# Fitting a minibinder to a helical surface of DUF5943

The surface this binder covers is built from helices, with leucines, a valine and a phenylalanine lying among serines and charged side chains. It belongs to a DUF5943 domain-containing protein from Actinomycetes.

The target sequence, possibly one domain of that protein: MQNDGTRAELPVPVEVEDNTGRWMVDGLPMVLVPQHLITNSLAALEDRLGAESMEVFRASGNRSARQWCAHESARLDLSGAAVLRHYLDRLSRRGWGQFTIDEFDEETGHCRIRVAHSALISGRDVARSCYVFEGWLQGALEFIGPTLTNSSPLTIQETHCAINGDEACVFASN

The starting minibinder, 68 residues long: SKIDDLLRRLMRLLLRFYESDDENASAMLFVFDDDDDDDDDVNVVVVVEGFKDKELVRQIQDVVAEIN

In silico complex, binder last:
Amino acid sequence: MQNDGTRAELPVPVEVEDNTGRWMVDGLPMVLVPQHLITNSLAALEDRLGAESMEVFRASGNRSARQWCAHESARLDLSGAAVLRHYLDRLSRRGWGQFTIDEFDEETGHCRIRVAHSALISGRDVARSCYVFEGWLQGALEFIGPTLTNSSPLTIQETHCAINGDEACVFASN
Amino acid sequence: SKIDDLLRRLMRLLLRFYESDDENASAMLFVFDDDDDDDDDVNVVVVVEGFKDKELVRQIQDVVAEIN
């Protein structure tokens, strides 16, 4: 190990409550779970219901992302693109994937976002798409949009997915 | 199948949950498929917090109980 310059530290600040053992990250109670707890649930619903469950996860992710972005925007006095960068940084640090902004128009909100090593498809041979991430990204864009100088409603969708052999998952706004 | 129909009903109830204006509400869904060839062995856990509409929560819990 390159011990002198690369000590093993947690990728996000974690506080542990002394009396309960509860982990707190960014003011939220958290648990560590294996990725397959999440992906097995998605696979089971996809296998039984096809695409019918996907909108639930898009809707829940949208609400969660909007709530998170609003909280962090207020806490850190962030706006516009800074909120998006902060959100994607935290998603990356929490192990969901490596989120990178390829393009973000700071006046309109039009964007292209790339996710390498998506946790939602890791270890899967078959998956429909990273629709959970679509919900999260959509929610963040909906939070940011009203604060931009020339924005209109946007829809972000996954245009390329690593499950289909692409190098990474790519999400692009209309 | 009957389990698939129940799961579809659960999805519709959860969408109504997220269509509501209850900004403090959250829900988490976990599905455990007991991967035998019968495929009727499915267990679900739904965790709902902070939701005002008690009747919708009860309907969700009833469907979960019927699935399990």
């Amino acid at each position: 190990m390159q011990n002198d310059g690369t000590r093993a530290e947690l990728p996000v600040p974690v506080e542990v409550e002394d009396n309960t053992g509860r982990w707190m990250v960014d003011g939220l109670p958290m648990v560590l779970v294996p990725q397959h707890l999440i992906t097995n649930s998605l696979a089971a619903l996809e296998d039984r219901l096809g695409a019918e469950s996907m909108e639930v996860f898009r809707a829940s992710g949208n609400r969660s992302a909007r709530q998170w972005c609003a909280h962090e925007s207020a806490r850190l006095d962030l706006s516009g693109a800074a909120v998006l960068r902060h959100y994607l940084d935290r998603l990356s640090r929490r192990g969901w994937g490596q989120f990178t902004i390829d393009e973000f128009d700071e006046e309109t909100g039009h964007c292209r976002i790339r996710v390498a090593h998506s946790a939602l498809i890791s270890g899967r041979d078959v998956a429909r798409s990273c629709y959970v991430f679509e919900g999260w990204l959509q929610g963040a864009l909906e939070f940011i949009g009203p604060t931009l100088t020339n924005s209109s409603p946007l829809t972000i969708q996954e245009t390329h997915c690593a499950i289909n052999g692409d190098e990474a998952c790519v999400f692009a706004s209309n | 199948s009957k389990i698939d129909d129940l799961l579809r009903r659960l999805m519709r109830l959860l969408l109504r949950f997220y269509e509501s204006d209850d900004e403090n509400a959250s829900a988490m869904l976990f599905v455990f498929d007991d991967d035998d060839d019968d495929d009727d062995d499915v267990n679900v856990v739904v965790v709902v917090e902070g939701f005002k509409d008690k009747e919708l929560v009860r309907q969700i819990q009833d469907v979960v109980a019927e699935i399990n």

All structures here are computed, and the binding outcomes are judged from those models rather than measured. Each mutant is made from the current lead and compared with it, and its replacements carry forward only if it takes over as lead. Replaced residues always belong to the binder.

## The first helix and its neighbours

What happens with asparagine in place of Asp4, glutamine in place of Leu7 and tyrosine in place of Phe17? Asp4 forms a salt bridge with target Arg48, Leu7 rests against target Leu49, and Phe17 grazes target Arg63.

Prediction: Computed affinity falls sharply, and no reliable binding pose emerges. Losing a charge pair or a hydrophobic contact could be responsible.

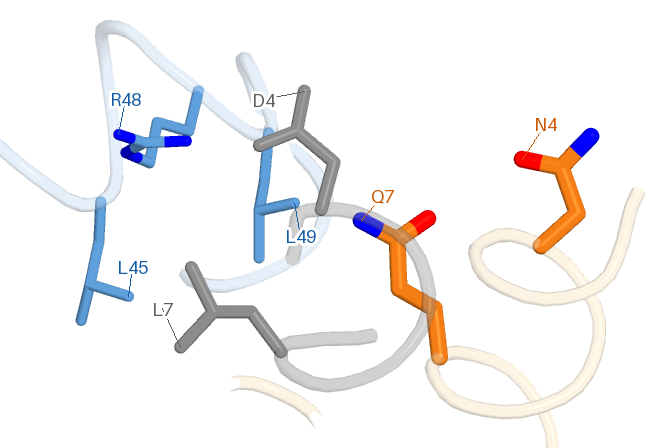
Gln7 and Asn4 overlaid on the earlier pose near target Leu45, Arg48 and Leu49, with old side chains gray, new ones orange and target residues blue. Here and below, any dashes link polar atoms that lie close in one sampled model; the text counts only contacts that most of the models share.

What about tyrosine in place of Arg8 and glutamate in place of Asp22? Arg8 lies against target Leu49 and pairs with target Glu52, while Asp22 has a backbone hydrogen bond with target Arg63.

Prediction: This mutant is expected to reduce affinity greatly. Its placement is uncertain, perhaps because tyrosine cannot form the salt bridge.

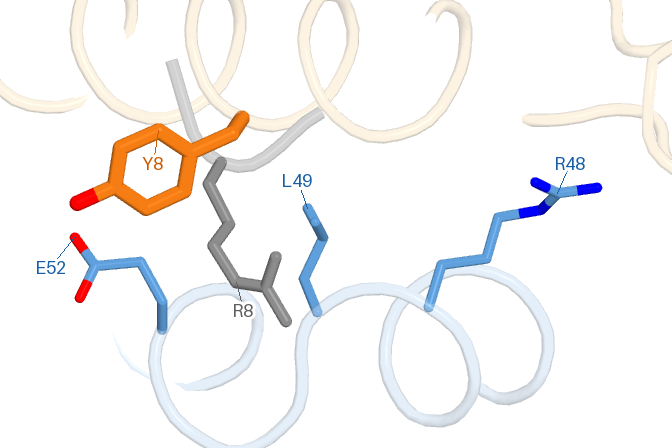
Tyrosine in place of Arg8, beside target Arg48, Leu49 and Glu52.

How does tyrosine in place of Arg8 fare with valine in place of Leu29 and isoleucine in place of Val31? In the binder's strand, Leu29 brushes target Leu45 and Phe57, and Val31 nestles against target Ser41, Ala44 and Leu45.

Prediction: The combination is predicted to be strongly deleterious, with no dependable pose. Losing Arg8 is again a suspect, though the strand replacements may contribute.

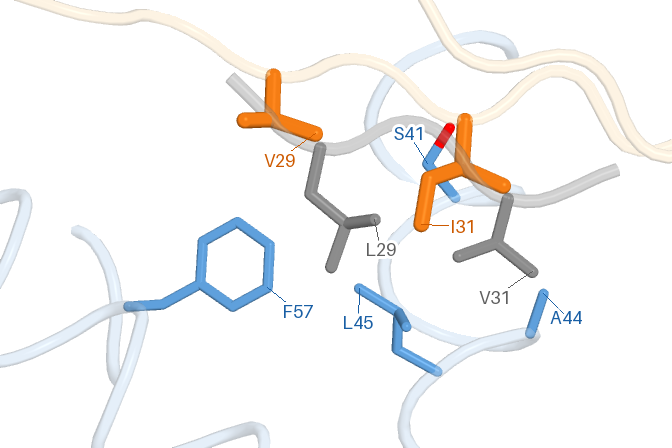
Ile31 and Val29 with target Ser41, Ala44, Leu45 and Phe57.

What follows from leucine in place of Asp39 and phenylalanine in place of Asp40? Both loop aspartates lightly touch target Arg48.

Prediction: Modelled affinity falls. Neither new residue finds a steady partner, and binder Val42 leaves target Arg48, although binder Tyr18 gains a hydrogen bond to target Ser60. An acidic loop may suit the nearby arginine better.

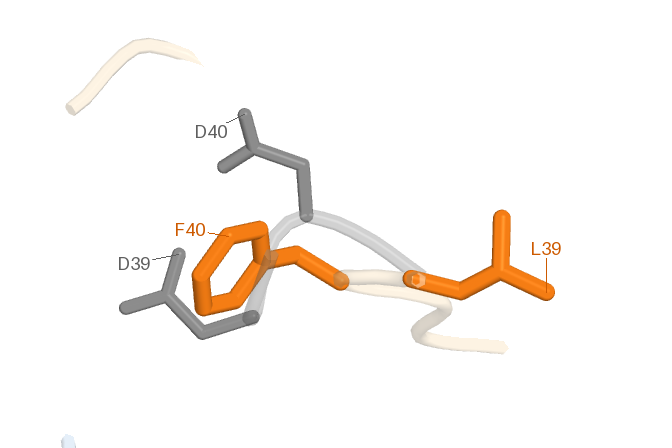
Leu39 and Phe40, with the old binder overlaid on the new pose and no target residue close enough to draw.

What if we have asparagine in place of Arg8, glutamine in place of Phe17 and glutamine in place of Asp33? Arg8 and Asp33 pair with target Glu52 and Arg48 respectively, and Phe17 skims target Arg63.

Prediction: A large drop in affinity is expected. No trustworthy pose results, plausibly because two salt bridges disappear together.

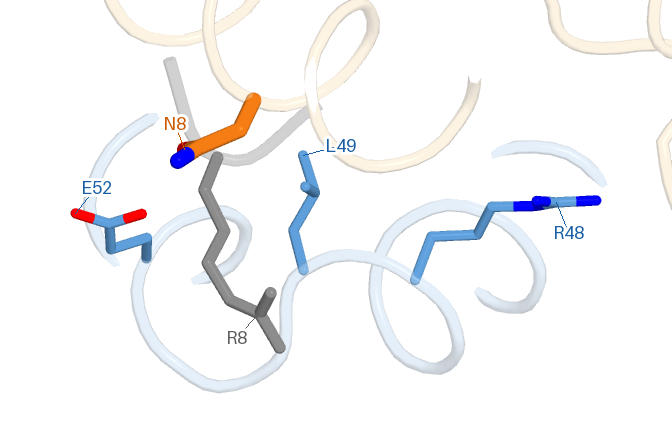
Asparagine in place of Arg8, near target Arg48, Leu49 and Glu52.

And leucine in place of Ile3, alanine in place of Arg8 and methionine in place of Tyr18? Ile3 just reaches target Arg48, Arg8 pairs with target Glu52, and Tyr18 covers target Ala59, Ser60 and Arg63.

Prediction: Computed affinity falls steeply, and the pose is unresolved. Every mutant lacking Arg8 fares this way, suggesting that it matters, although none changes it alone.

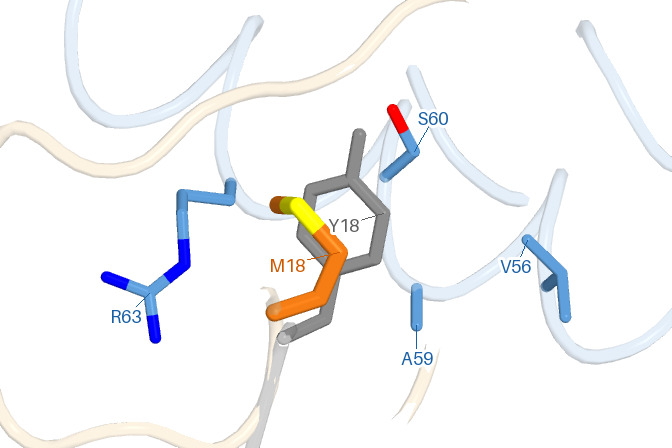
Methionine in place of Tyr18, with target Val56, Ala59, Ser60 and Arg63.

## From the helix end into the strand

What is the effect of phenylalanine in place of Tyr18 and asparagine in place of Ser26? Tyr18 sits over the patch around target Ser60, while Ser26 has no lasting contact.

Prediction: Modelled affinity rises, and this mutant becomes the current lead. Phe18 keeps tyrosine's contacts, while Asn26 meets target Arg63 and hydrogen-bonds to target Ser64. Binder Ala27 and Leu29 engage target Ser60 and Phe57 respectively, though binder Phe30 leaves target Leu37. Asparagine's longer reach may help, but the two replacements are not separated.

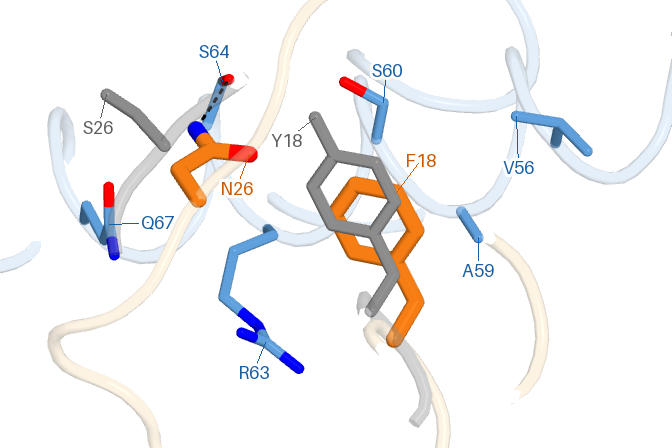
Phe18 and Asn26 with target Val56, Ala59, Ser60, Arg63, Ser64 and Gln67.

How about glutamate in place of Asn24 and isoleucine in place of Leu29? Asn24 grazes target Gln67, and Leu29 now leans on target Leu45 and Phe57.

Prediction: The pair is expected to enhance affinity, and both join the current lead. Glu24 makes a backbone hydrogen bond with target Gln67, while Ile29 retains only the contact with target Phe57. The added bond may explain the gain, as might a β-branched residue's preference for strands.

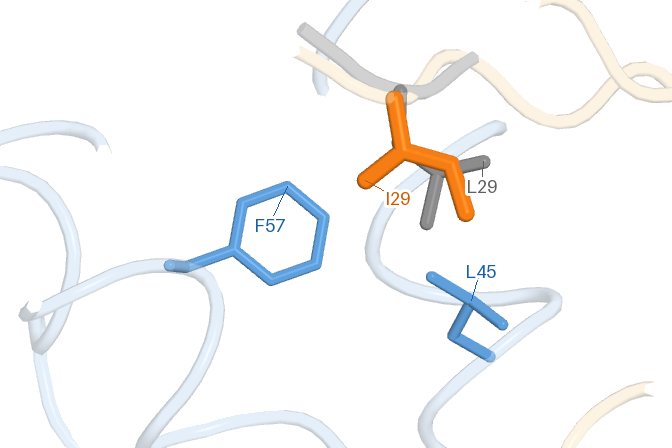
Isoleucine in place of Leu29, beside target Leu45 and Phe57.

What happens with asparagine in place of Glu24 and serine in place of Asn26, the starting residues at both sites? Glu24 bonds to target Gln67, and Asn26 contacts target Arg63 and Ser64.

Prediction: The reversal is predicted to be deleterious. Both residues merely brush target Gln67, and binder Ala27 loses its bond to target Ser60. New contacts nearby apparently fail to make up for these hydrogen bonds.

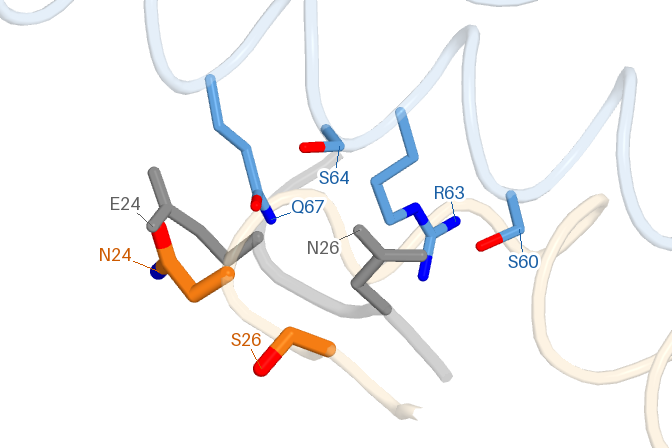
Ser26 and Asn24 with target Ser60, Arg63, Ser64 and Gln67.

## The acidic loops and the helix face

What does proline in place of Asp39 do? In the current lead, this aspartate has no steady target partner.

Prediction: The replacement is predicted to be neutral and is not kept. Pro39 gains a backbone hydrogen bond with target Arg48 as binder Asp40 loses its salt bridge to that residue, so the effects may cancel.

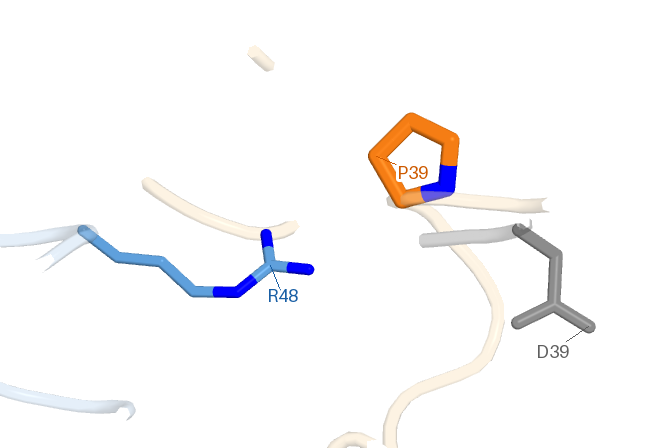
Proline in place of Asp39, next to target Arg48.

What comes of isoleucine in place of Leu15, valine in place of Ala25 and serine in place of Asn26? Leu15 presses against target Glu55 and Val56, Ala25 has a backbone bond with target Arg63, and Asn26 bonds to target Ser64.

Prediction: Expected affinity falls a long way, leaving no credible pose. Branching close to the backbone may disturb the helix or loop, compounding the loss of Asn26.

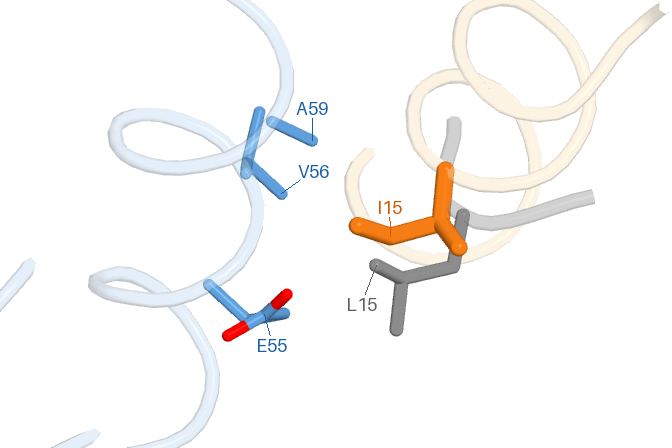
Isoleucine in place of Leu15, with target Glu55, Val56 and Ala59.

What about serine in place of Phe18, on its own? The ring lies across target Ala59, Ser60 and Arg63.

Prediction: This replacement is expected to reduce affinity severely. Ser18 hardly reaches target Ser60, and binder Leu14 and Leu15 lose contact with target Val56 and Glu55 respectively. A new salt bridge from binder Arg12 to target Glu52 does not compensate. The ring's bulk probably seats this end of the helix.

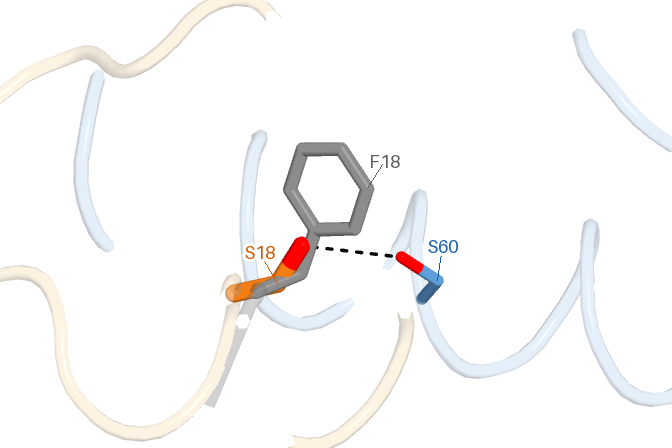
Serine in place of Phe18 near target Ser60, with the old binder overlaid on the new pose.

How does the binder respond to arginine in place of Lys2, threonine in place of Glu19 and proline in place of Asp39? None of the old residues touches the target consistently.

Prediction: The trio is predicted to be beneficial and gives a new current lead. Pro39 bonds to target Arg48, Thr19 skims target Ala59 and Arg63, and Arg2 has no steady contact. Binder Phe17 and Ser20 gain backbone bonds with target Arg63, while binder Phe18 and Asn26 stop packing against it. Since Pro39 alone is neutral, the gain presumably needs at least one of its companions.

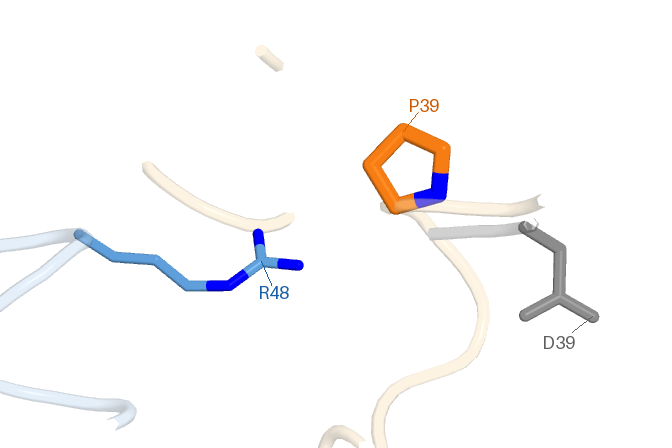
Proline in place of Asp39 near target Arg48, with the old binder overlaid on the new pose.

## The rim of the interface and beyond

What results from leucine in place of Phe17, aspartate in place of Glu23 and serine in place of Asn26? Phe17 and Glu23 have backbone bonds with target Arg63 and Gln67 respectively, and Asn26 now hydrogen-bonds to target Ser64 and Gln67.

Prediction: Modelled affinity falls sharply. Asp23 keeps its bond, but Leu17 only grazes target Arg63, Ser26 has no steady partner, and binder Glu24 lets go of target Gln67. Serine again looks too short, though it is never tested alone.

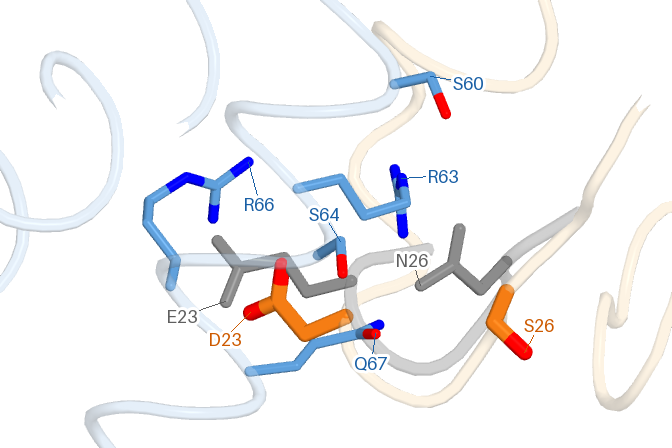
Asp23 and Ser26 with target Ser60, Arg63, Ser64, Arg66 and Gln67.

What does serine in place of Phe51 do? This binder loop residue makes no regular contact with the target.

Prediction: Computed affinity rises, so Ser51 enters the current lead. It has no regular contact either. Binder Phe18 returns to target Arg63 while binder Phe17 loses its bond there, but these shifts do not clearly explain the gain.

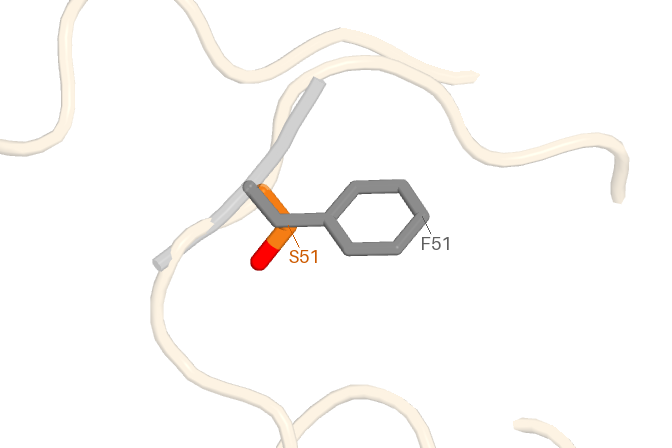
Serine in place of Phe51, with no target residue close enough to draw.

And serine in place of Asp4? The aspartate forms a salt bridge with target Arg48.

Prediction: Affinity is expected to stay about the same, and Asp4 remains. Ser4 brushes target Arg48 and Leu49, while binder Leu7 and Val42 gain packing against target Arg48, possibly offsetting the lost charge pair.

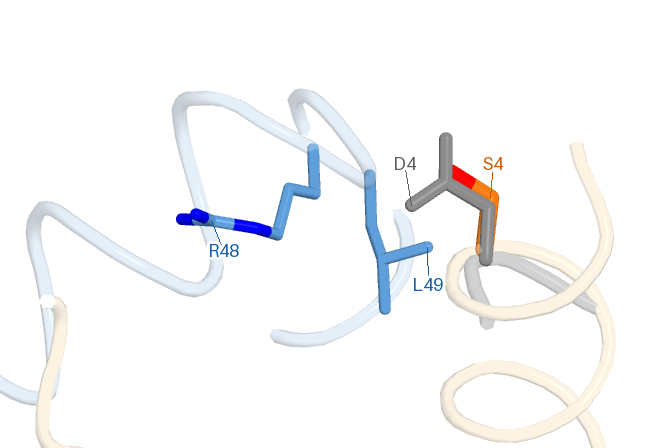
Serine in place of Asp4, beside target Arg48 and Leu49.

## The whole interface

The best design carries Arg2, Phe18, Thr19, Glu24, Asn26, Ile29, Pro39 and Ser51. Its interface is confidently modelled, and its predicted affinity is far above that of the starting design.

Its sequence: SRIDDLLRRLMRLLLRFFTSDDEEANAMIFVFDDDDDDPDDVNVVVVVEGSKDKELVRQIQDVVAEIN

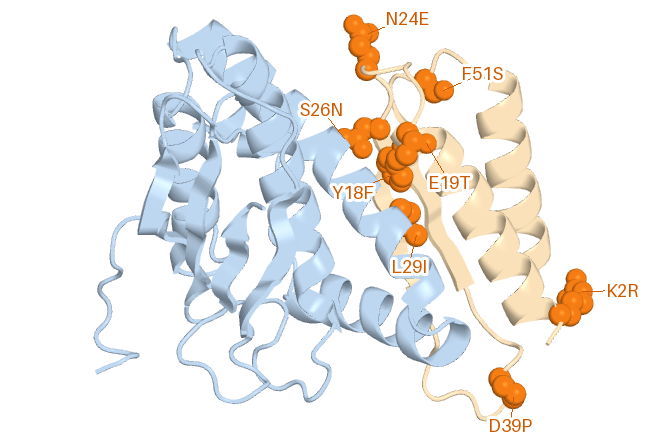
The final complex, with the target pale blue, the binder pale orange and side chains that differ from the start as orange spheres.

The predictions favor a binder helix with a hydrophobic face, here Leu7, Met11, Leu14 and Leu15, over target Leu45, Leu49 and Val56. An aromatic ring at binder position 18 has the most direct support. Arg8 opposite target Glu52 also appears important, whereas the salt bridge from binder Asp4 seems dispensable.

Beyond the helix, the favored designs offer backbone hydrogen bonds to target Arg63 and Gln67, and an asparagine at position 26 that reaches target Ser64. Hydrophobic binder residues 29 to 32 cover target Leu37, Ala44, Leu45 and Phe57, while binder Asp33 and Pro39 meet target Arg48.

The predictions argue against serine at binder position 18. With less certainty, because those replacements come in groups, they also disfavor removing Arg8, shortening Asn26 to serine, and putting large hydrophobic side chains at both positions 39 and 40.